Target, a bacterial GTP-binding protein (possibly a single domain): MHIDDHSLCNDFPQQRELILRLINGNEEFARIAEAYTRIDIEIHALEVDESPIGDDSMHQLKHQRSLLKDGLYERMMAAE

Starting antibody Fv, with heavy and light chains each numbered sequentially: VH: EVQLQQSGAELVKAGASVKLSCPASGLSFKYYAFHWVKQRPEQGLEWIGRIFPGFNIIKFDPKFQGKATITADTSSNTAYLQLSSLTSEDTAVYYCAREQFLSAAYWGQGTTLTVSS VL: DIQMTQSSSSFSVSLGDRVTITCKATEDIFFFLAWYQQKPGSAPRLLISGASRLHTGVPSRFSGSGSGKDYTLSITSLQTEDVATYYCQQTYSDRNTFGGGTKLEIK

Predicted complex (target, then binder):
């Protein structure tokens, strides 16, 4: 998977060039970006499934995704 | 109840290849990762790799690069593990598992592979 | 490459005990941590996902906690069916590394 095919760059469309540079040059950023994309894919799959998993479990996943997104944003701002 | 019915035990000569299958029934296939895990006799669990079938995204532990090939067939909802150039070190039980909540939530029963000289 | 260390390879325990198994990652793994139970001859069974989420059908005497690099599985009031080997796994990086396992044995 190319992590940034669409999810992270869709969230930060004006930062595409920066995101690609950080993924290729910063191992920690690349790990966070991959984890973010992976959890985002699973949240989407669970939302599409007709067997809801309960609000607490979905809230835990979404909080975890938000922590990763915040970490990515902080690193992007520090690199600009 | 059993939703990942792995293929049966294999006895294979050293140097050969084998392809293990993991058909999924009653589980969503395309948008969830499928993992392969190795366990040698009386030893711990070793993660081999995973595939996201709908995206064809594959990741491996580096120690299995060149040894293992992971594929999936979305028309038959089946994940595959191919092992090449078999040695006695490849004798193990091989599990497939489907991810949920970023963890291996559904496990197959395992396939025992025995590599003979 | 993220390594997972479980502090003990085995514990001798008594029925009814509170048991604590620890798992340490070499890097922060942001709650991408699972716990599994495995009995001889059987596939592993998921107990905990996301460091603390109890999986459906798992008894409430199991709980998970931790953050950063340090994670814990707790079993309150140990039962005979809890005699097994327990594995942690980080699912954060490209390599979803398992810990070495911790075997529980009844005294």
């Amino acid at each position: 998977m190319h992590i940034d095919d669409h999810s992270l760059c869709n969230d930060f469309p004006q930062q595409r060039e920066l995101i690609l540079r950080l993924i290729n040059g910063n191992e920690e950023f690349a790990r966070i970006a991959e984890a973010y994309t992976r959890i985002d894919i699973e949240i989407h799959a669970l939302e599409v499934d007709e067997s809801p998993i309960g609000d607490d479990s979905m809230h835990q996943l979404k909080h975890q995704r938000s922590l990763l997104k915040d970490g990515l944003y902080e690193r992007m701002m520090a690199a600009e | 109840e059993v939703q990942l019915q792995q293929s049966g035990a294999e006895l294979v000569k050293a140097g050969a290849s084998v392809k293990l299958s993991c058909p999924a029934s009653g589980l969503s296939f395309k948008y969830y990762a499928f993992h392969w895990v190795k366990q040698r006799p009386e030893q711990g669990l070793e993660w081999i790799g995973r595939i996201f079938p709908g995206f064809n995204i594959i990741k491996f532990d580096p120690k299995f690069q060149g040894k293992a090939t992971i594929t999936a067939d979305t028309s038959s909802n089946t994940a595959y593990l191919q092992l090449s150039s078999l040695t006695s070190e490849d004798t193990a039980v091989y599990y497939c598992a489907r991810e949920q909540f970023l963890s291996a939530a559904y496990w197959g029963q395992g396939t025992t592979l025995t590599v003979s000289s | 490459d993220i390594q997972m260390t479980q502090s003990s390879s085995s514990f001798s325990v008594s029925l009814g005990d509170r048991v604590t198994i620890t798992c340490k990652a070499t890097e922060d793994i942001f709650f991408f941590l699972a716990w599994y139970q495995q009995k001889p001859g059987s596939a592993p069974r998921l107990l905990i996902s996301g460091a603390s989420r109890l999986h459906t059908g798992v008894p409430s005497r199991f709980s998970g906690s931790g953050s950063g690099k340090d994670y814990t599985l707790s079993i309150t009031s140990l039962q005979t069916e809890d005699v097994a080997t327990y594995y942690c796994q980080q699912t954060y990086s490209d390599r979803n590394t398992f810990g070495g396992g911790t075997k529980l044995e009844i005294k």

Every structure and outcome below came from computational prediction, and no binding was measured.

## Design 1: CDR-H1 and CDR-H2

Carrying heavy Y32I, F52I and I57L, the binder formed a weaker predicted interaction than the starting design. Heavy Y32 had rested against target A45 and L46 and hydrogen-bonded to D49, heavy F52 had covered target R38 and I41, and heavy I57 had met target M1. No replacement kept a steady contact, suggesting that isoleucine lacked the rings' reach. The starting design remained the template, to be replaced only by an improvement.

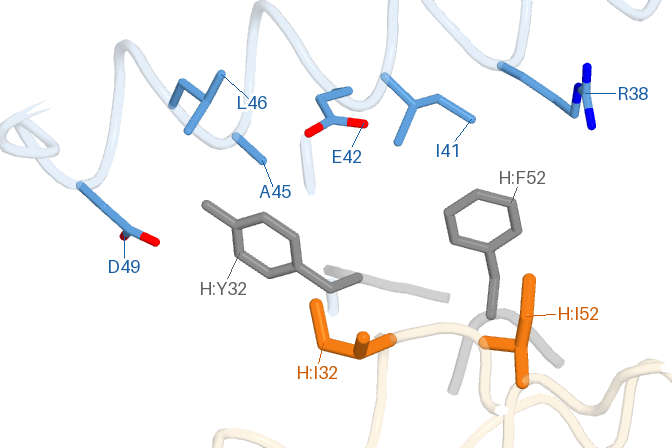
Heavy Y32I and F52I near target R38, I41, A45 and D49, with old side chains gray, new ones orange and target residues blue. Dashes in these pictures mark polar contacts in a single prediction; the text goes by what most predictions agree on, which may be fewer bonds.

## Design 2: CDR-H2, CDR-H3 and CDR-L2

The variant with heavy F52W, heavy F101Y and light R53T outperformed the template in predicted binding. Heavy W52 stayed against target R38. Heavy Y101 preserved the backbone hydrogen bond to target E42 and the contacts with L46, I53, S57 and L61. Light T53 lay beside target D56 and S57, giving up arginine's hydrogen bond to S57. These changes did not clearly explain the gain, and all three entered the template together.

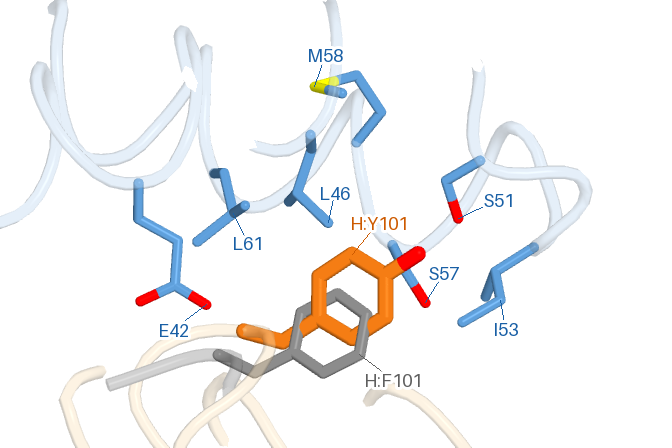
Heavy F101Y among target E42, L46, I53, S57 and L61.

## Design 3: CDR-H1, CDR-H3 and CDR-L1

With heavy Y32F, heavy Y101F and light F32A, binding was expected to be far poorer. Lacking a hydroxyl, heavy F32 lost the hydrogen bond to target D49, while heavy F101 let go of target L46. Light F32 had spanned target I39, Q64 and L68, but alanine only grazed Q64. Uncovering that largely hydrophobic patch plausibly contributed.

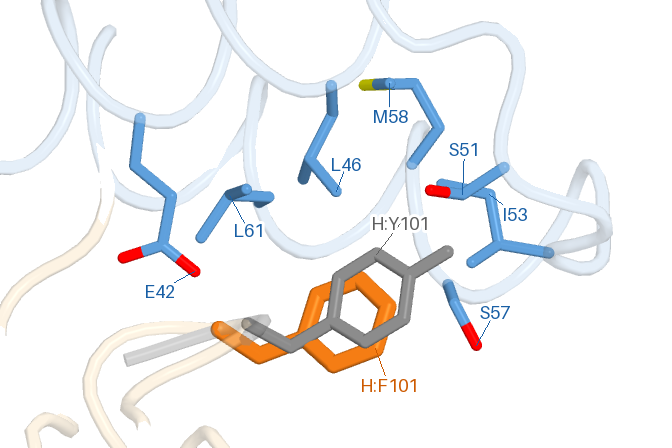
Heavy Y101F near target E42, L46, S57 and L61.

## Design 4: CDR-L1 and CDR-L3

Light E27D, F32Y and D94N gave a much weaker modelled interaction than the template's. Aspartate, a carbon shorter than glutamate, lost the salt bridge to target R31. Light Y32 kept target L68 but left I39 and Q64, perhaps because its hydroxyl suited the nonpolar surface poorly. Light N94 removed a negative charge near target E34, evidently without compensating.

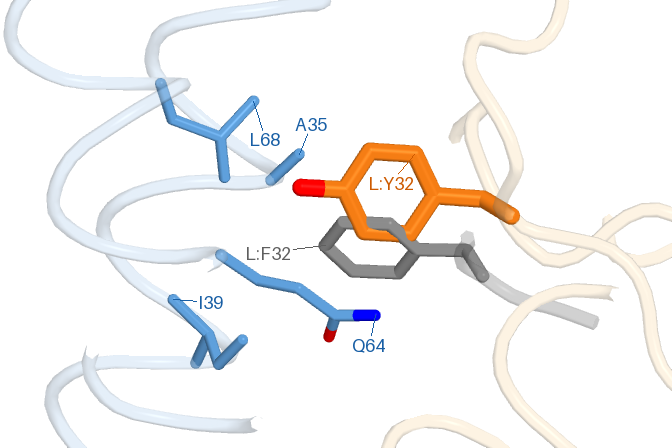
Light F32Y beside target A35, I39, Q64 and L68.

## Design 5: CDR-H2 and CDR-L1

Predicted binding of the heavy I57E, light F31P and light F32L variant paralleled that of the template. Heavy E57 traded target M1 for I3 and approached the like-charged E34. Proline dropped light F31's contacts with target Q64 and L67, while light L32 retained Q64 and L68. A new salt bridge from heavy R50 to target E34 may have offset the losses. The template stayed unchanged.

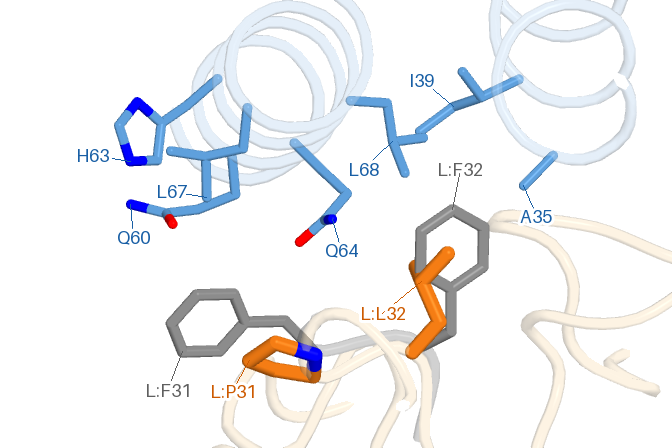
Light F32L and F31P near target I39, Q64, L67 and L68.

## Design 6: aromatics in CDR-H2 and CDR-L1

With heavy F55Y, heavy I57F and light F31Y, binding was likely to be comparable. Heavy Y55 still met target I41, and heavy F57 added target H2 to its contact with M1. Light Y31 reproduced phenylalanine's contacts with target Q64 and L67. The added hydroxyls found no hydrogen-bond partners on the target, which fitted the neutral result. None was carried forward.

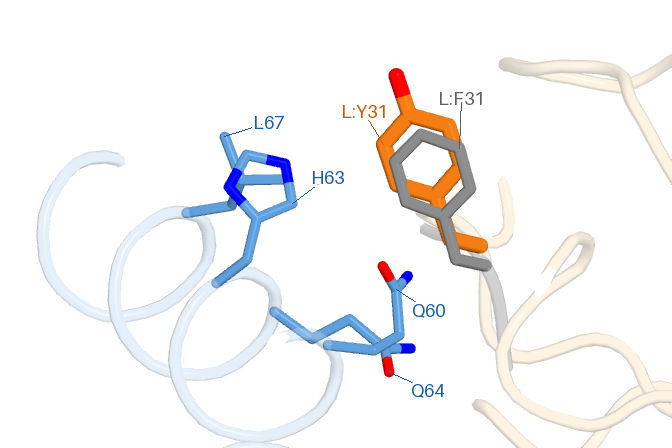
Light F31Y beside target Q60, H63, Q64 and L67.

## Design 7: CDR-H1, CDR-H2 and CDR-L1

Carrying heavy A33I, heavy N56G and light F32L, the binder formed a stronger predicted interaction and became the template. Heavy I33 reached target R38, which alanine had not; arginine's long aliphatic stem can accommodate hydrophobic neighbours. Heavy position 56 stayed out of contact, and light L32 only brushed target A35 and L68.

The binder also shifted, bringing heavy W52 to target T37 and heavy R50 into a salt bridge with target E34, while heavy Y32 left target D49. Light F32L had already appeared in a neutral design, so the heavy substitutions or the combination may have mattered more.

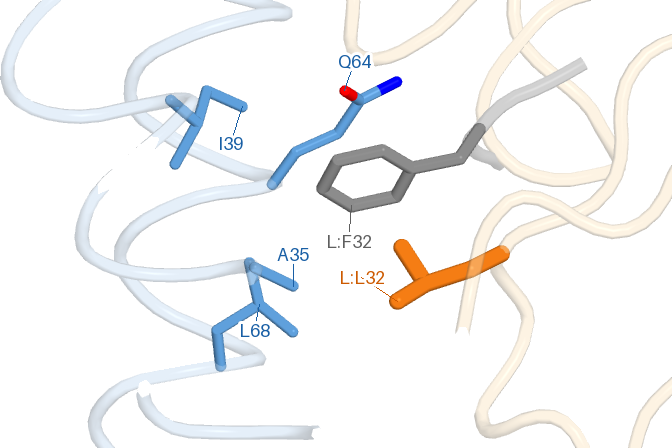
Light F32L near target A35, I39, Q64 and L68.

## Design 8: CDR-H1, CDR-L1 and the light framework

The heavy Y31N, light F31Y and light S49T variant fell far below the template in predicted binding. Heavy position 31 exchanged a ring against target I41 for a small amide near A45. Light Y31 lost target L67 and L68, light T49 lost serine's marginal contact with target Q64, and light T53's hydrogen bond to Q64 disappeared. Light F31Y had been tolerated in design 6, so the shifted pose or its companion substitutions probably mattered.

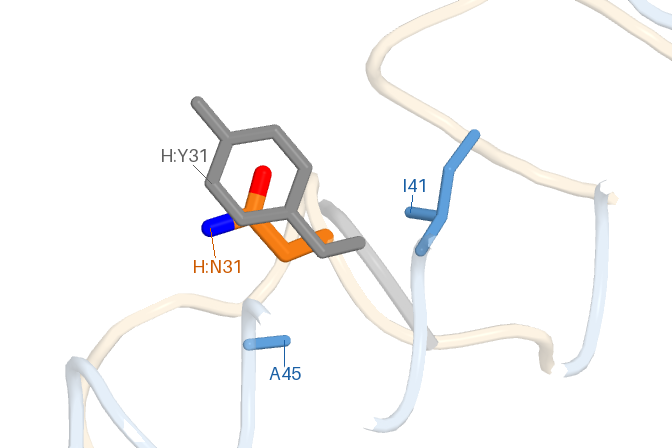
Heavy Y31N beside target I41 and A45.

## Design 9: CDR-H2 and CDR-L1

With heavy W52F, light F30D and light L32F, binding was expected to be poorer. The smaller ring at heavy 52 kept target I3 and I41 but lost T37 and R38. Light F30 had covered target I32 and L68, whereas aspartate sat near the like-charged E28. Light F32 engaged target I32 and A35, apparently too little to repay those losses and the broken salt bridges to target E34 and R31.

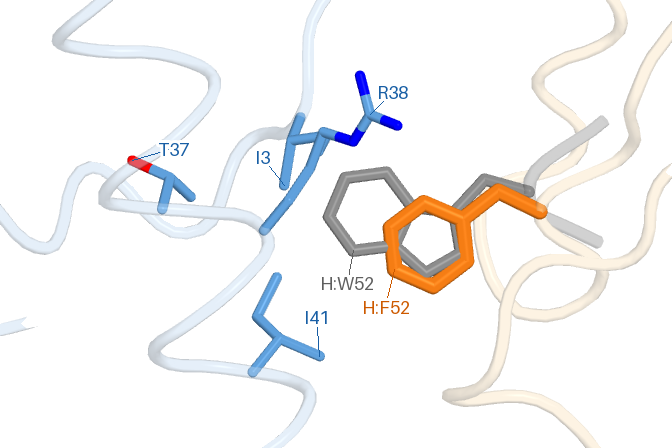
Heavy W52F among target I3, T37, R38 and I41.

## Design 10: CDR-H2 and CDR-H3

Heavy F55L, R98L and Y101Q produced a weaker modelled interaction than the template's. Heavy L55 kept target I3 but lost I41, and heavy L98 gave up a faint contact with target L46. Heavy Q101 retained target L61 and the hydrogen bond to E42, which used the binder's backbone, but lost S57. Both former rings seemed to have supplied useful surface.

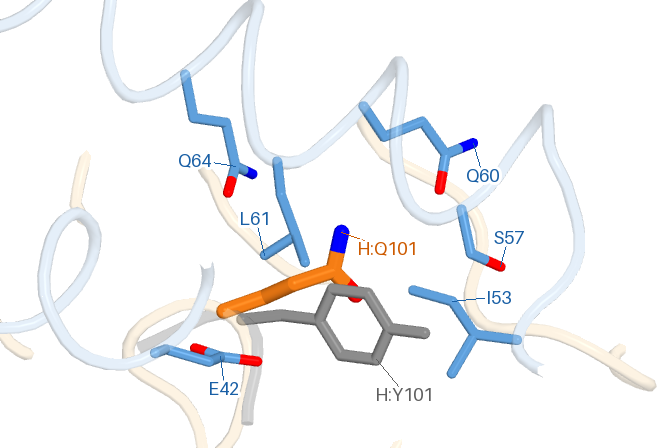
Heavy Y101Q near target E42, S57 and L61.

## Design 11: CDR-H2 and the CDR-H3 tip

The heavy W52D, Y101T and L102Y variant underperformed the template by a wide predicted margin. Aspartate kept none of tryptophan's contacts with target I3, T37, R38 and I41. Heavy T101 lost the backbone hydrogen bond to target E42 and only skimmed S57, Q60 and L61. Heavy Y102 still met target R38 and I39, so the two removed rings were the likelier causes.

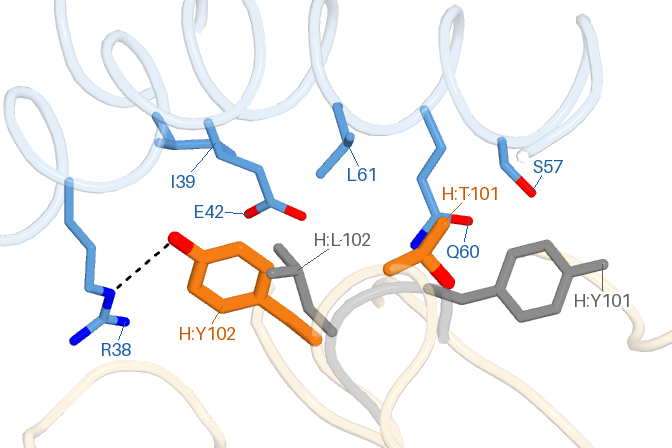
Heavy L102Y and Y101T near target R38, I39, E42 and L61, with the old binder laid onto the new pose.

## Design 12: CDR-H2 and CDR-L3

With heavy R50Y, heavy F55D and light Y92K, binding was predicted to be much poorer. Heavy Y50 lost arginine's salt bridge to target E34 and its contact with R38, and heavy D55 abandoned the hydrophobic target I3 and I41. Light K92 stayed against target R31, reached I32 and formed a salt bridge with E28. However, the binder shifted, and the CDR-H2 losses probably outweighed that new pairing.

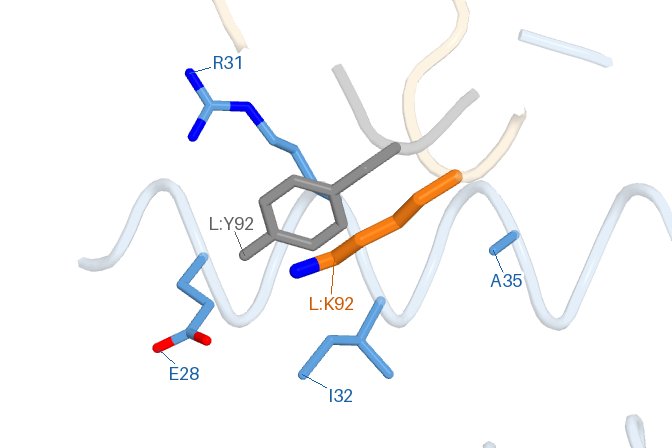
Light Y92K beside target E28, R31, I32 and A35.

## Design 13: CDR-H3, CDR-L2 and CDR-L3

Carrying heavy L102I, light T56Y and light Y92W, the binder formed a far weaker predicted interaction. Heavy I102 kept target I39 but exchanged R38 for A35, and light Y56 lost threonine's hydrogen bond to target S57. Light W92 spread from target R31 onto E28 and I32. Its bulk may have disturbed its neighbours, since light E27 lost its salt bridge and light F30 left target L68.

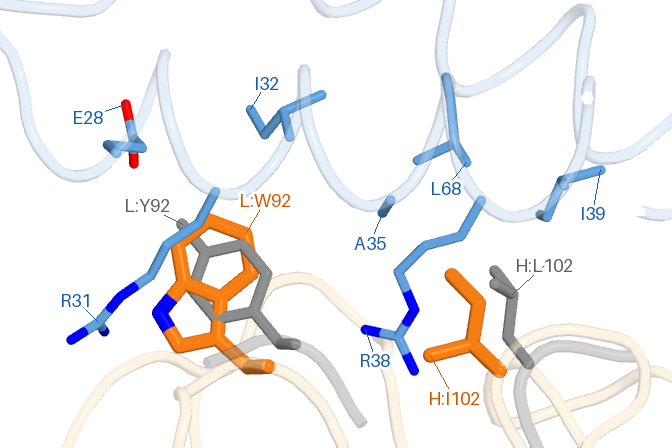
Heavy L102I and light Y92W near target E28, R31, I32, R38 and I39.

## Design 14: CDR-H1 and the CDR-H3 base

The heavy L27R, Y31W and E99Y variant greatly underperformed the template in modelled binding. Heavy R27, like leucine, scarcely reached target D49, so the opposite charges formed no salt bridge. Heavy W31 only grazed target I41 and A45, where tyrosine had rested on I41. Heavy Y99 lost the salt bridge to target R38, plausibly a major cost because much of the interface surrounded that arginine.

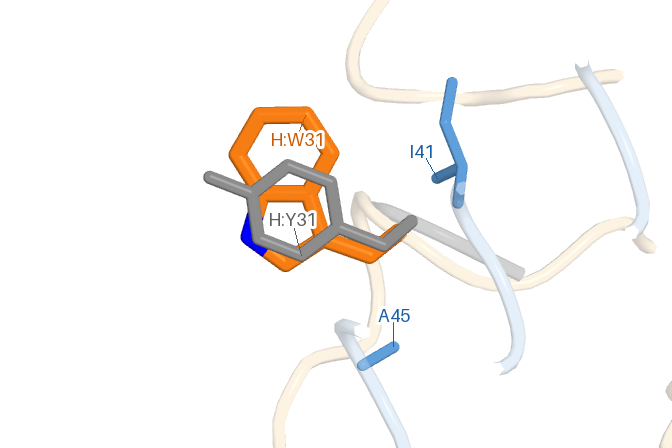
Heavy Y31W beside target I41 and A45.

## Design 15: the three heavy-chain loops

With heavy K30R, G54I and Q100G, binding was expected to be better, and this design became the template. Heavy positions 30 and 54 made no steady target contact before or after. Glycine gave up glutamine's contact with target L46 and only brushed E42. Elsewhere, heavy Y31 gained target A45, light F30 reached target R75, and light S49 hydrogen-bonded to target Q64. The benefit therefore looked indirect, perhaps arising from altered loop shape.

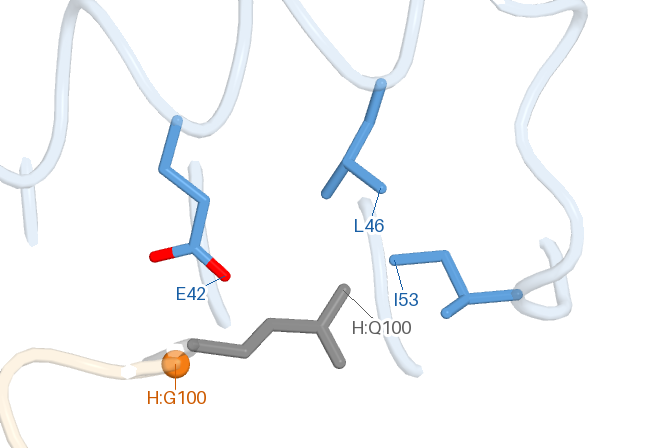
Heavy Q100G near target E42, L46 and I53.

## Design 16: CDR-H1, CDR-L2 and CDR-L3

Heavy Y32E, light T53A and light Y92N gave a much weaker predicted interaction than the template's. Heavy E32 lost tyrosine's contact with target A45, a poor partner for a charge. Light A53 kept target Q60 but lacked the hydroxyl to bond with Q64, while light N92 still met target R31. Hydrogen bonds from heavy S28 to target D49 and heavy Y101 to target S57 also vanished, suggesting wider loosening.

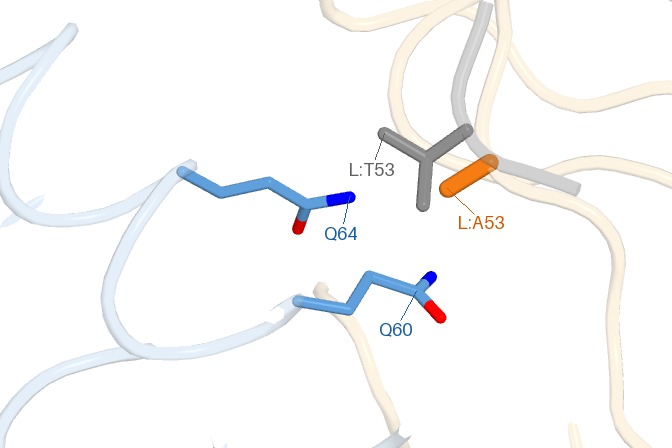
Light T53A beside target Q60 and Q64.

## Design 17: CDR-H1, CDR-H3 and CDR-L1

The heavy Y32F, heavy L102I and light E27G variant matched the template in predicted binding and was not adopted. Heavy F32 extended from target A45 to E42 and L46, heavy I102 kept target A35 and I39 but lost R38, and light G27 gave up the salt bridge to target R31. These losses were tolerable or compensated here, suggesting that accompanying changes had driven the declines in designs 3, 4 and 13.

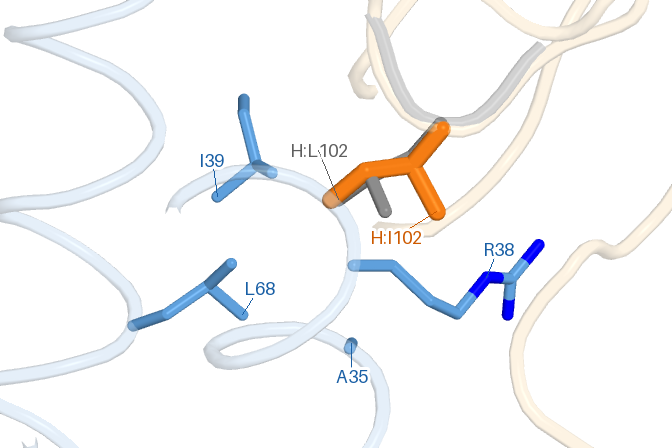
Heavy L102I among target A35, R38, I39 and L68.

## Design 18: CDR-H3, CDR-L2 and CDR-L3

With heavy E99R, light T53H and light Y92H, binding was likely to be far poorer. The binder could not be placed reliably, so its new contacts were unknown. Heavy E99 had paired with target R38, and reversing its charge plausibly caused repulsion. The histidines also replaced residues that had engaged target Q60, Q64 and R31.

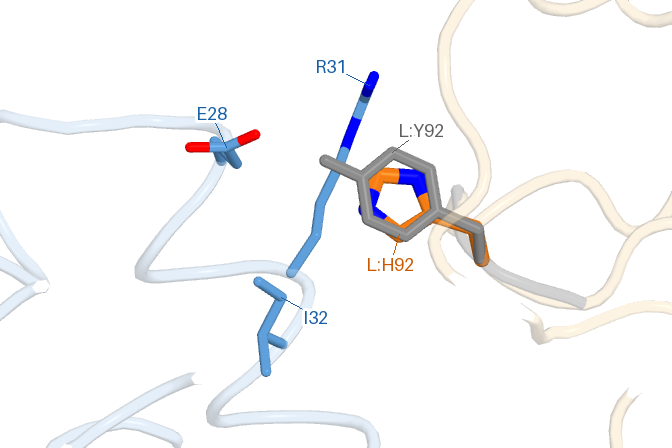
Light Y92H near target E28, R31 and I32, with the variant laid onto the earlier design's pose.

## The resulting binder

Design 15 was the best overall, with a confidently modelled interface and far better predicted binding than the start. It carried heavy K30R, A33I, F52W, G54I, N56G, Q100G and F101Y, plus light F32L and R53T.

Final sequence: VH: EVQLQQSGAELVKAGASVKLSCPASGLSFRYYIFHWVKQRPEQGLEWIGRIWPIFGIIKFDPKFQGKATITADTSSNTAYLQLSSLTSEDTAVYYCAREGYLSAAYWGQGTTLTVSS VL: DIQMTQSSSSFSVSLGDRVTITCKATEDIFFLLAWYQQKPGSAPRLLISGASTLHTGVPSRFSGSGSGKDYTLSITSLQTEDVATYYCQQTYSDRNTFGGGTKLEIK

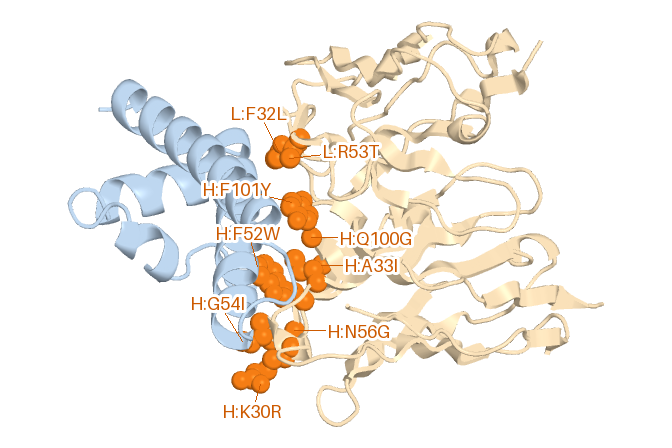
The final complex, with the target pale blue, the binder pale orange and side chains differing from the start as orange spheres.

Because substitutions always came in groups, individual preferences remained inferences. The predictions favored surrounding target R38 with an acid at heavy 99, tryptophan at heavy 52 and aliphatic side chains at heavy 33 and 102, while heavy R50 paired with target E34. They favored aromatic rings at heavy 31, 32 and 55 over target I41, A45 and M1, and tyrosine at heavy 101 against target S57 and L61, its backbone bonded to E42.

On the light chain, the predictions favored hydrophobic residues at 30 and 32 near target I32 and L68, small hydroxyl-bearing residues at 49, 53 and 56 for target Q64 and S57, and tyrosine at 92 against target R31. Heavy 57 and light 27 and 31 tolerated change in some settings. The predictions disfavored removing or reversing the charge at heavy 99, replacing interface rings with acids, shrinking heavy 52 or 101, and cutting light 32 down to alanine.